# Reading the chemistry of a lysine-rich, greasy helical site on an EthD domain protein

The hard part of this site is that it asks for two things at once. Its helices present several lysines and an aspartate among small and greasy side chains, while a neighboring loop and strand add more hydrophobic surface. A binder has to cover the grease without leaving charges poorly matched. The target is an EthD domain-containing protein from Hypocreomycetidae, and the binder is an antibody Fv.

Every structure and every binding change here came from a computer model; nothing was tested at the bench.

Target: MGTITTTALYPRTEGKKFDIDYYIGRHLPLAEKIWGPLGMKDWSVVAFKDDKAGNKPLYRYKVVSRWTSIDAIKKATTTAEGKAVLDDAVNYTDEVPIVLVGEENWSKSVDLARD

Starting antibody: VH: EVQLVESGGGLIQPGGSLRLSCAASGLLLGFSVLSWVRQAPGKGLEWVSVIYVIGYTDYADSVKGRFTISRDNSKNTLYLQMNSLRAEDTAVYYCARERPYGLSWGQGTLVTVSS VL: DIQMTQSPSSLSASVGDRVTITCQASQDIDNILNWYQQKPGKAPKLLIYDTTHSLTGVPSRFSGSGSGTDFTFTISSLQPEDIATYYCQQEYDGVITFGQGTRLEIK

H: and L: mark the antibody's heavy and light chains, and unprefixed residues belong to the target. Numbers run sequentially along each chain, not by an antibody scheme. Each round was compared with the parent sequence, meaning the best design so far.

## 1. Round 1

The mutations were H:glycine 30 to valine, H:valine 33 to asparagine, H:valine 53 to isoleucine and H:arginine 99 to glutamate. Together they were predicted to strengthen binding, and became the new parent sequence. In CDR-H1, H:Gly30 had only grazed Val96, whereas H:Val30 covered Val96 and Pro97, and H:Asn33 gained a side-chain hydrogen bond to the backbone of Thr77. In CDR-H2, H:Ile53 stayed against Leu86. The CDR-H3 swap at 99 kept its hydrogen bond to Lys83, which the binder's backbone makes. Added greasy contact from H:Val30 probably helped, though the four were never separated.

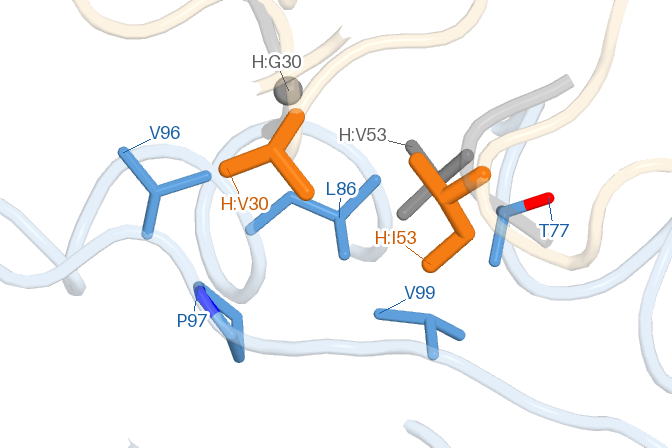
H:glycine 30 to valine and H:valine 53 to isoleucine, with old side chains in gray, new ones in orange and target residues Thr77, Leu86, Val96, Pro97 and Val99 in blue. Throughout, dashed lines are the polar contacts of just the one model drawn; some don't hold up in repeat predictions, and the text doesn't count them.

## 2. Round 2

Next came H:valine 30 to isoleucine, H:glutamate 98 to arginine, L:aspartate 50 to asparagine and L:glycine 94 to histidine. The set was predicted to weaken binding sharply, so the parent sequence stood. H:Ile30 kept Val96 but lost Pro97. H:Arg97 lost its salt bridge with Asp87, and H:Pro100 lost Lys83 and Ala84. L:His94 did gain contact with Lys74. In CDR-H3, trading acid for base at 98 probably suited a lysine-rich surface poorly.

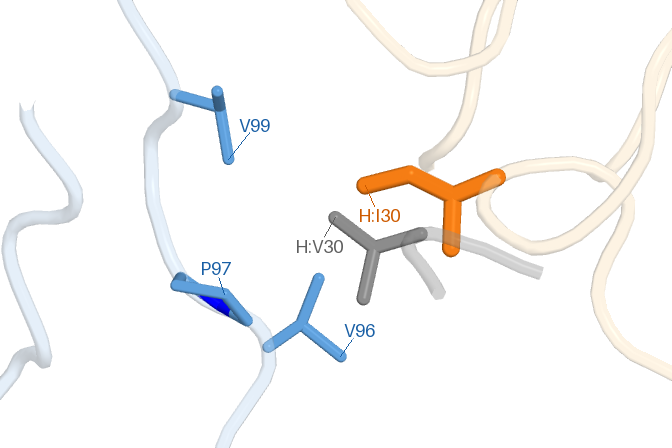
H:valine 30 to isoleucine, shown with target residues Val96, Pro97 and Val99.

## 3. Round 3

Two mutations were made, H:phenylalanine 31 to histidine in CDR-H1 and H:tyrosine 56 to lysine in CDR-H2. Binding was predicted to weaken greatly, and the parent sequence was kept. H:Phe31 had covered Ala89, Thr93 and Pro97, while H:Tyr56 had covered Ile70, Lys74 and Val101. The model gave no trustworthy placement for the variant, so its new contacts are unknown. A likely problem is H:Lys56, which would bring a positive charge to a spot that already holds Lys74.

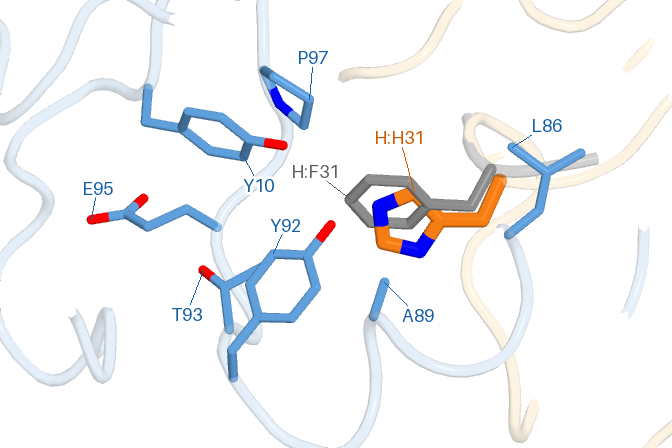
H:phenylalanine 31 to histidine, laid onto the earlier design's pose, with target residues Tyr10, Leu86, Ala89, Tyr92, Thr93, Glu95 and Pro97.

## 4. Round 4

This round combined H:leucine 28 to glutamate, H:valine 30 to proline, H:tyrosine 52 to phenylalanine and H:isoleucine 54 to valine. A large loss was the forecast: the set was predicted to weaken binding, and the parent sequence remained. Before the change, H:Leu28 sat on Asp94 and Val96, H:Val30 on Val96 and Pro97, H:Tyr52 on Lys74, and H:Ile54 on Ile73. The variant's pose was too uncertain to read. H:Glu28 is a plausible culprit, since it would set an acid beside Asp94.

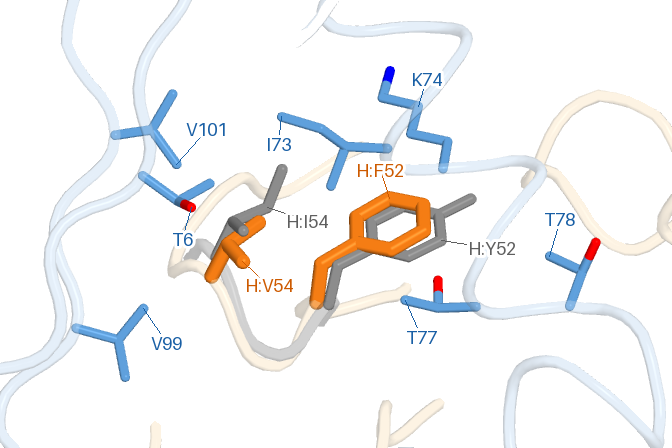
H:isoleucine 54 to valine and H:tyrosine 52 to phenylalanine, with target residues Thr6, Ile73, Lys74, Thr77, Thr78, Val99 and Val101.

## 5. Round 5

H:leucine 28 to isoleucine was paired with H:phenylalanine 31 to glutamine, both in CDR-H1. The pair was predicted to weaken binding by a wide margin, leaving the parent sequence unchanged. H:Leu28 had met Asp94 and Val96, and H:Phe31 had met Ala89, Thr93 and Pro97. Again the variant had no reliable pose. Leucine to isoleucine is a mild change, so replacing an aromatic ring with a polar amide looks the likelier cause, but the pair was not split.

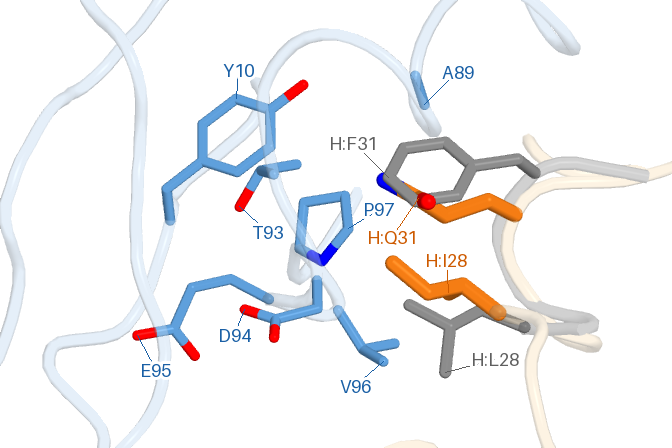
H:phenylalanine 31 to glutamine and H:leucine 28 to isoleucine, with target residues Tyr10, Ala89, Thr93, Asp94, Glu95, Val96 and Pro97.

## 6. Round 6

Here the CDR-H2 mutations were H:isoleucine 53 to valine and H:tyrosine 56 to phenylalanine. They were predicted to strengthen binding, and the result became the parent sequence. H:Val53 kept Leu86 and added Thr77. H:Phe56 held Ile70 but gave up close contact with Lys74 and Val101. H:Glu99 also came near Asp87, an unfavorable pairing of like charges. Losing the tyrosine's hydroxyl may suit the greasy surroundings of position 56, though the contacts alone do not make the gain obvious.

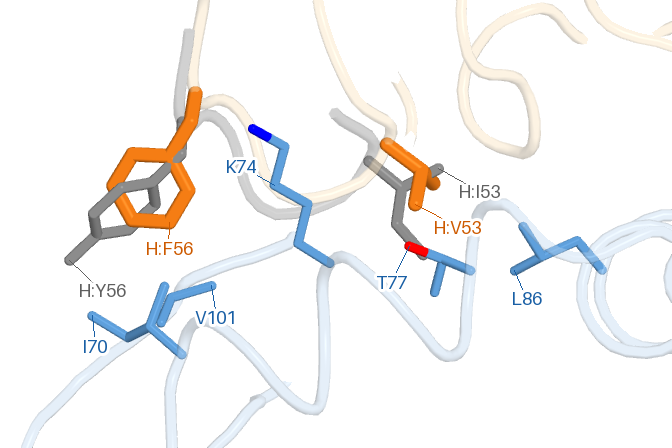
H:isoleucine 53 to valine and H:tyrosine 56 to phenylalanine, with target residues Ile70, Lys74, Thr77, Leu86 and Val101.

## 7. Round 7

The mutations were H:glutamate 98 to leucine, H:tyrosine 101 to histidine, L:leucine 55 to glutamine and L:aspartate 93 to valine. As a group they were predicted to strengthen binding, giving a new parent sequence. H:Leu98 lost a salt bridge with Lys83, and H:His101 touched Ala80 only lightly. L:Gln55, like the leucine before it, had no lasting contact. In CDR-L3, L:Val93 settled on Lys74 and Lys75, while the unmutated H:Asp58 formed a salt bridge with Lys74. Those gains may have outweighed the lost one.

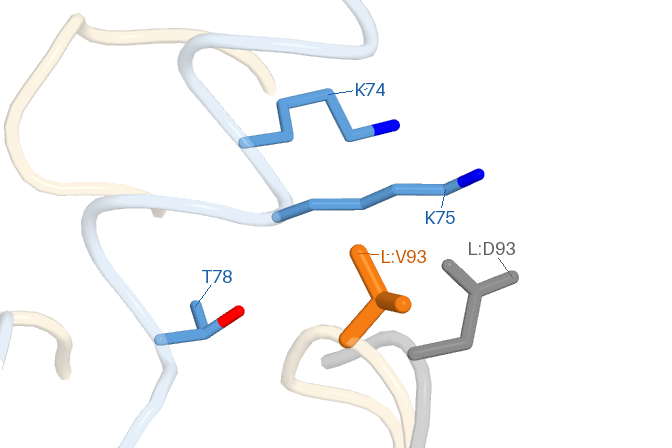
L:aspartate 93 to valine, with target residues Lys74, Lys75 and Thr78.

## 8. Round 8

Then came H:leucine 28 to valine, H:proline 100 to leucine, L:valine 93 to leucine and L:glycine 94 to proline. This was predicted to weaken binding severely, and the parent sequence stayed. H:Val28 only brushed Val96, H:Leu100 kept Ala80 but not Lys83, and L:Leu93 left both lysines, although L:Pro94 reached Lys74. The salt bridge from H:Arg97 to Asp87 also disappeared. That lost charge pair probably contributed.

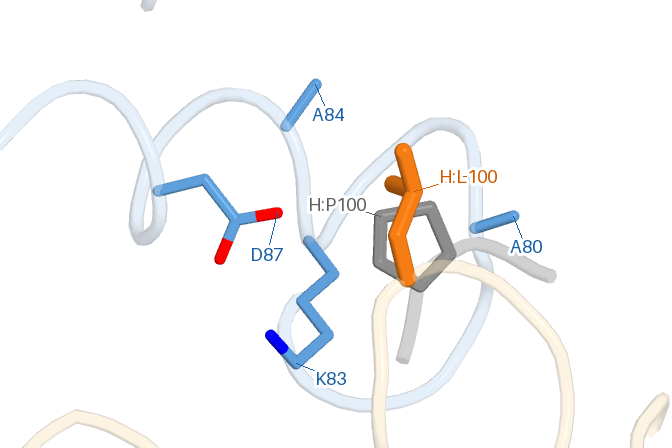
H:proline 100 to leucine, with target residues Ala80, Lys83, Ala84 and Asp87.

## 9. Round 9

H:leucine 28 to proline, H:phenylalanine 31 to leucine, H:proline 100 to glutamate and L:tyrosine 92 to asparagine were tried together. Binding was predicted to weaken heavily, so the parent sequence held. H:Pro28 and L:Asn92 had no steady contact, and H:Glu100 kept only Ala80. H:Leu31 lost Ala89, Thr93 and Pro97, grazing Leu86 instead. Leucine is greasy but smaller than phenylalanine and not aromatic, which may explain the thinner coverage.

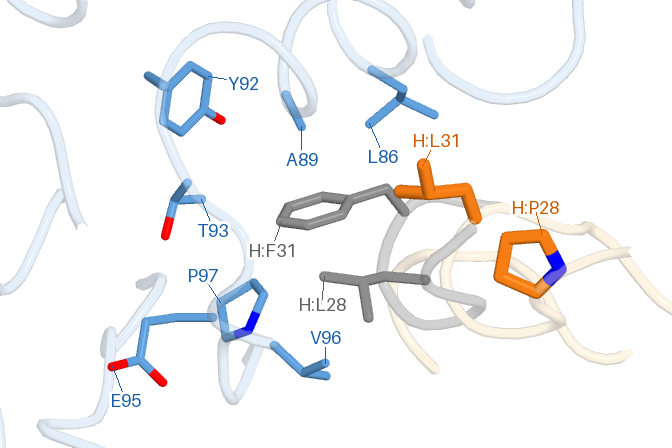
H:phenylalanine 31 to leucine and H:leucine 28 to proline, with target residues Leu86, Ala89, Tyr92, Thr93, Glu95, Val96 and Pro97.

## 10. Round 10

The set was H:phenylalanine 31 to tryptophan, H:asparagine 33 to histidine, H:tyrosine 52 to methionine and L:glutamate 91 to arginine. It was predicted to weaken binding strongly, and the parent sequence was retained. H:Trp31 covered Tyr10, Leu86, Ala89 and Pro97, and H:His33 bonded to Thr77, so contact was not lacking there. H:Met52 kept Lys74 but lost Thr78. L:Arg91 replaced the acid that had paired with Lys83, and H:Arg97 moved from Asp87 toward that lysine. Unfavorable charge is the likeliest reason.

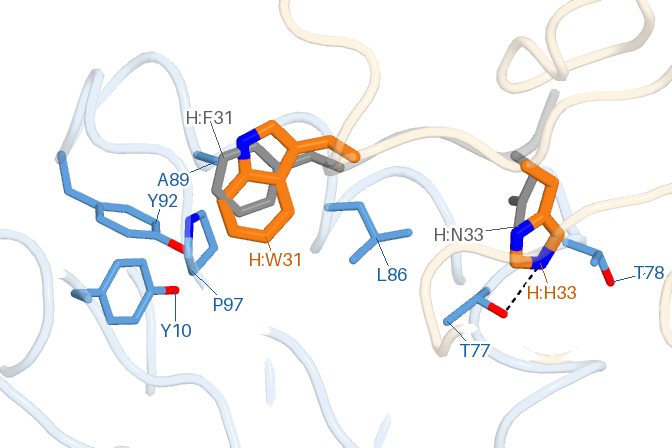
H:phenylalanine 31 to tryptophan and H:asparagine 33 to histidine, with target residues Tyr10, Thr77, Thr78, Leu86, Ala89, Tyr92 and Pro97.

## 11. Round 11

Four mutations followed: H:leucine 28 to asparagine, H:leucine 98 to glutamine, L:valine 93 to asparagine and L:glycine 94 to lysine. They were predicted to weaken binding, plainly but not drastically, and the parent sequence stayed. H:Asn28 kept Val96 and hydrogen-bonded to the backbone of Asp94. H:Gln98 changed little, whereas L:Asn93 lost both lysines. L:Lys94 lay against Lys74, where two positive charges would be expected to repel.

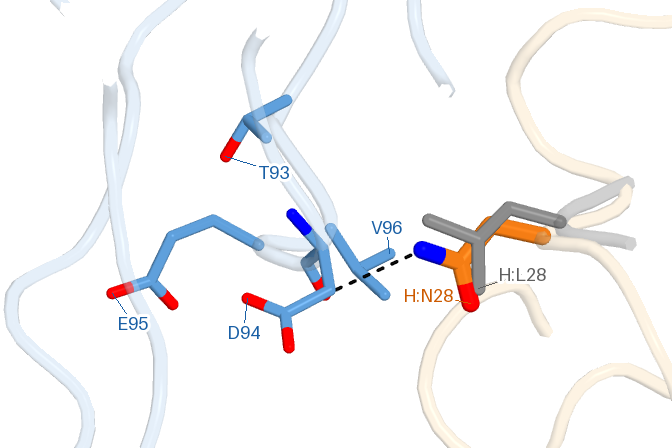
H:leucine 28 to asparagine, with target residues Thr93, Asp94, Glu95 and Val96.

## 12. Round 12

H:leucine 28 to phenylalanine, H:tyrosine 52 to leucine, H:glutamate 99 to valine and H:proline 100 to glutamate came next. The combination was predicted to weaken binding, again by a plain margin, and did not replace the parent sequence. H:Phe28 and H:Leu52 kept their predecessors' contacts. H:Val99 removed the like charge near Asp87 and kept the backbone bond to Lys83. However, H:Glu100 lost Lys83, and the salt bridge from H:Asp58 to Lys74 vanished, a probable cost.

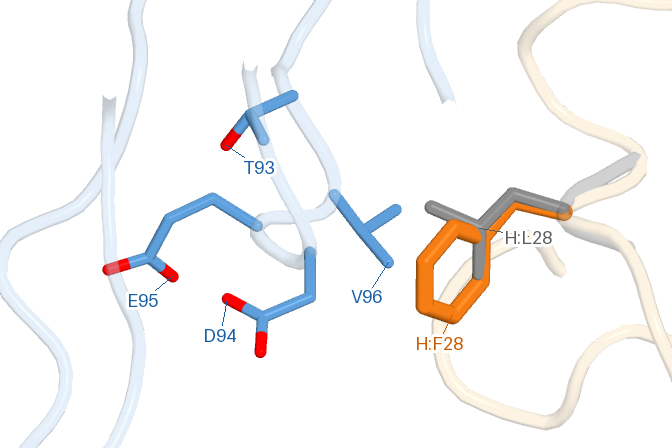
H:leucine 28 to phenylalanine, with target residues Thr93, Asp94, Glu95 and Val96.

## 13. Round 13

H:proline 100 to arginine was joined by L:glycine 94 to histidine. The two were predicted to weaken binding by a large amount, and the parent sequence was kept. H:Arg100 gained a side-chain hydrogen bond to the backbone of Ala80, and L:His94 bonded to Thr78, but the proline's packing on Ala80 and Lys83 went, as did the salt bridge between H:Asp58 and Lys74. An added positive charge near Lys83 probably counted against the design.

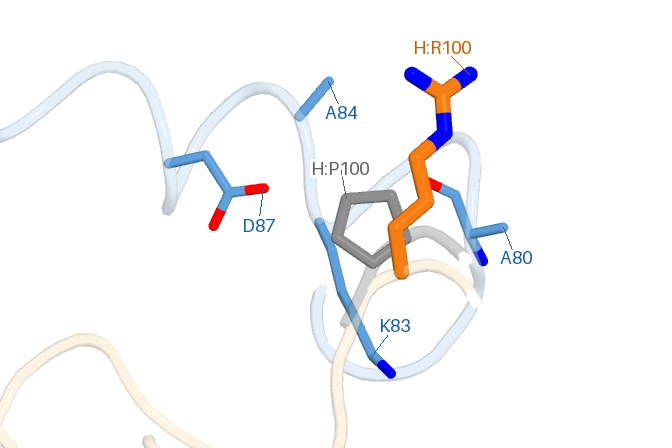
H:proline 100 to arginine, with target residues Ala80, Lys83, Ala84 and Asp87.

## 14. Round 14

This set held H:phenylalanine 31 to arginine, H:leucine 98 to phenylalanine, H:proline 100 to glutamine and L:valine 93 to tyrosine. Binding was predicted to weaken markedly, and the parent sequence survived. H:Arg31 bonded to the backbone of Thr93 but lost the packing on Ala89 and Pro97. Nearby, H:Leu28 lost its contacts and H:Val30 lost Pro97. H:Phe98 and H:Gln100 made only light contact, while L:Tyr93 shifted to Lys75 and Thr79. A charged side chain probably replaces phenylalanine poorly here.

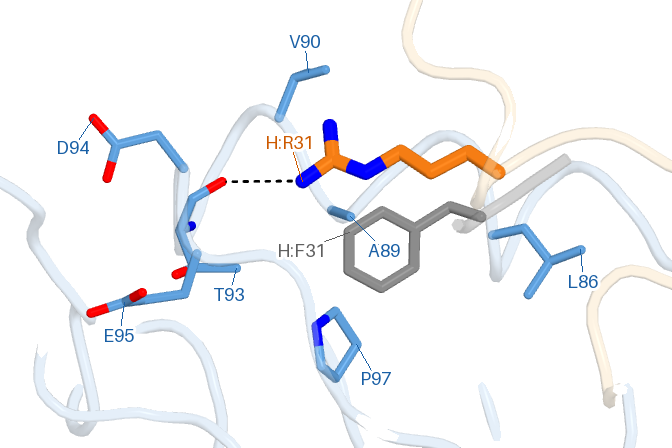
H:phenylalanine 31 to arginine, with target residues Leu86, Ala89, Val90, Thr93, Asp94, Glu95 and Pro97.

## 15. Round 15

H:asparagine 33 to alanine, H:tyrosine 52 to isoleucine, L:glutamate 91 to aspartate and L:valine 93 to leucine were combined. The outcome was predicted to weaken binding substantially; the parent sequence stayed. H:Ala33 lost the hydrogen bond to Thr77, and L:Leu93 kept Lys75 but not Lys74. H:Ile52 still covered Lys74 and Thr78. L:Asp91 no longer paired with Lys83, perhaps because its side chain is shorter than glutamate's.

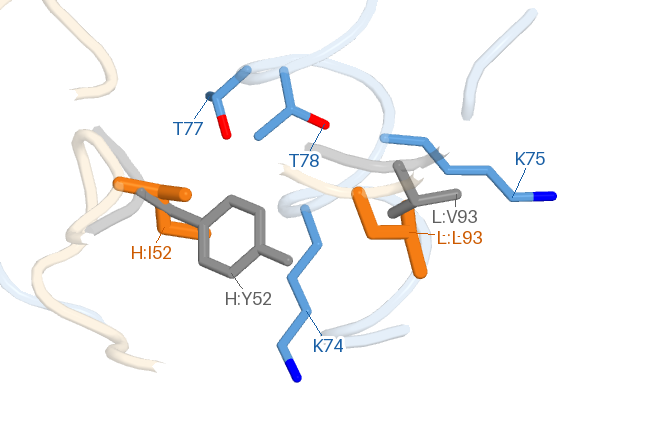
L:valine 93 to leucine and H:tyrosine 52 to isoleucine, with target residues Lys74, Lys75, Thr77 and Thr78.

## 16. Round 16

The mutations were H:isoleucine 54 to glutamine, H:histidine 101 to serine, L:tyrosine 92 to glutamine and L:glycine 94 to arginine. They were predicted to weaken binding sharply, and the parent sequence was unchanged. H:Ile54 had covered Ile73 and Val101; H:His101, L:Tyr92 and L:Gly94 had made only light contacts. With no dependable pose for the variant, the cause stays open, though a polar amide is a doubtful match for two greasy residues.

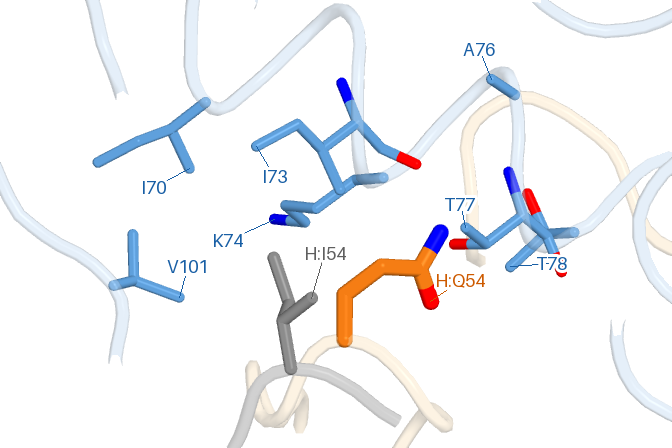
H:isoleucine 54 to glutamine, laid onto the earlier design's pose, with target residues Ile70, Ile73, Lys74, Ala76, Thr77, Thr78 and Val101.

## The final design

The best design was the parent sequence set in round 7, predicted to bind far more strongly than the starting antibody.

Final antibody: VH: EVQLVESGGGLIQPGGSLRLSCAASGLLLVFSNLSWVRQAPGKGLEWVSVIYVIGFTDYADSVKGRFTISRDNSKNTLYLQMNSLRAEDTAVYYCARLEPHGLSWGQGTLVTVSS VL: DIQMTQSPSSLSASVGDRVTITCQASQDIDNILNWYQQKPGKAPKLLIYDTTHSQTGVPSRFSGSGSGTDFTFTISSLQPEDIATYYCQQEYVGVITFGQGTRLEIK

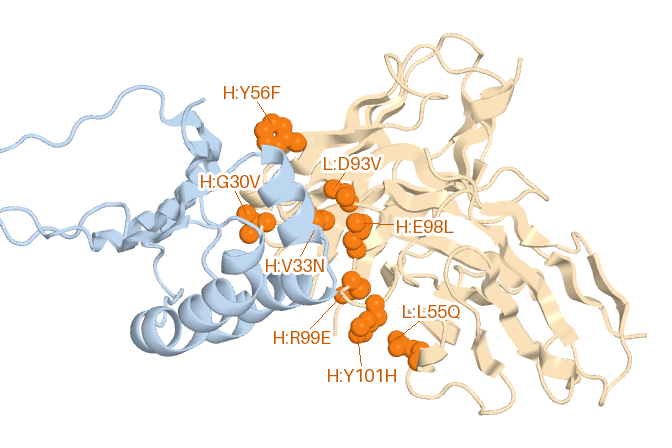
The whole final complex, with the target in pale blue, the binder in pale orange and side chains that differ from the start as orange spheres.

## What this target wants from a binder

The predictions favor a greasy heavy-chain surface framed by well-placed charges. H:Phe31 looks central: histidine, glutamine, leucine, tryptophan and arginine all came with large predicted losses, though always beside other mutations. Leucine at H:28 and valine at H:30 suit the Val96 edge, and no replacement tried at either was in a round that improved on them. In CDR-H2, small greasy side chains fit at H:53, isoleucine at H:54 and phenylalanine at H:56, while H:Tyr52 covers Lys74 and Thr78.

For polar contacts, the predictions favor asparagine at H:33 for Thr77, H:Arg97 facing Asp87, H:Asp58 facing Lys74 and L:Glu91 facing Lys83. H:97 and H:58 were never mutated, so their value is inferred from contacts alone. Proline at H:100 and valine at L:93 also held up against every alternative tried.

What to avoid is extra positive charge near Lys74 and Lys83, polar replacements for the buried-looking greasy contacts, and bulk at L:Gly94, where every substitution accompanied a predicted loss. Because every round changed several residues together, these are leanings to test one mutation at a time.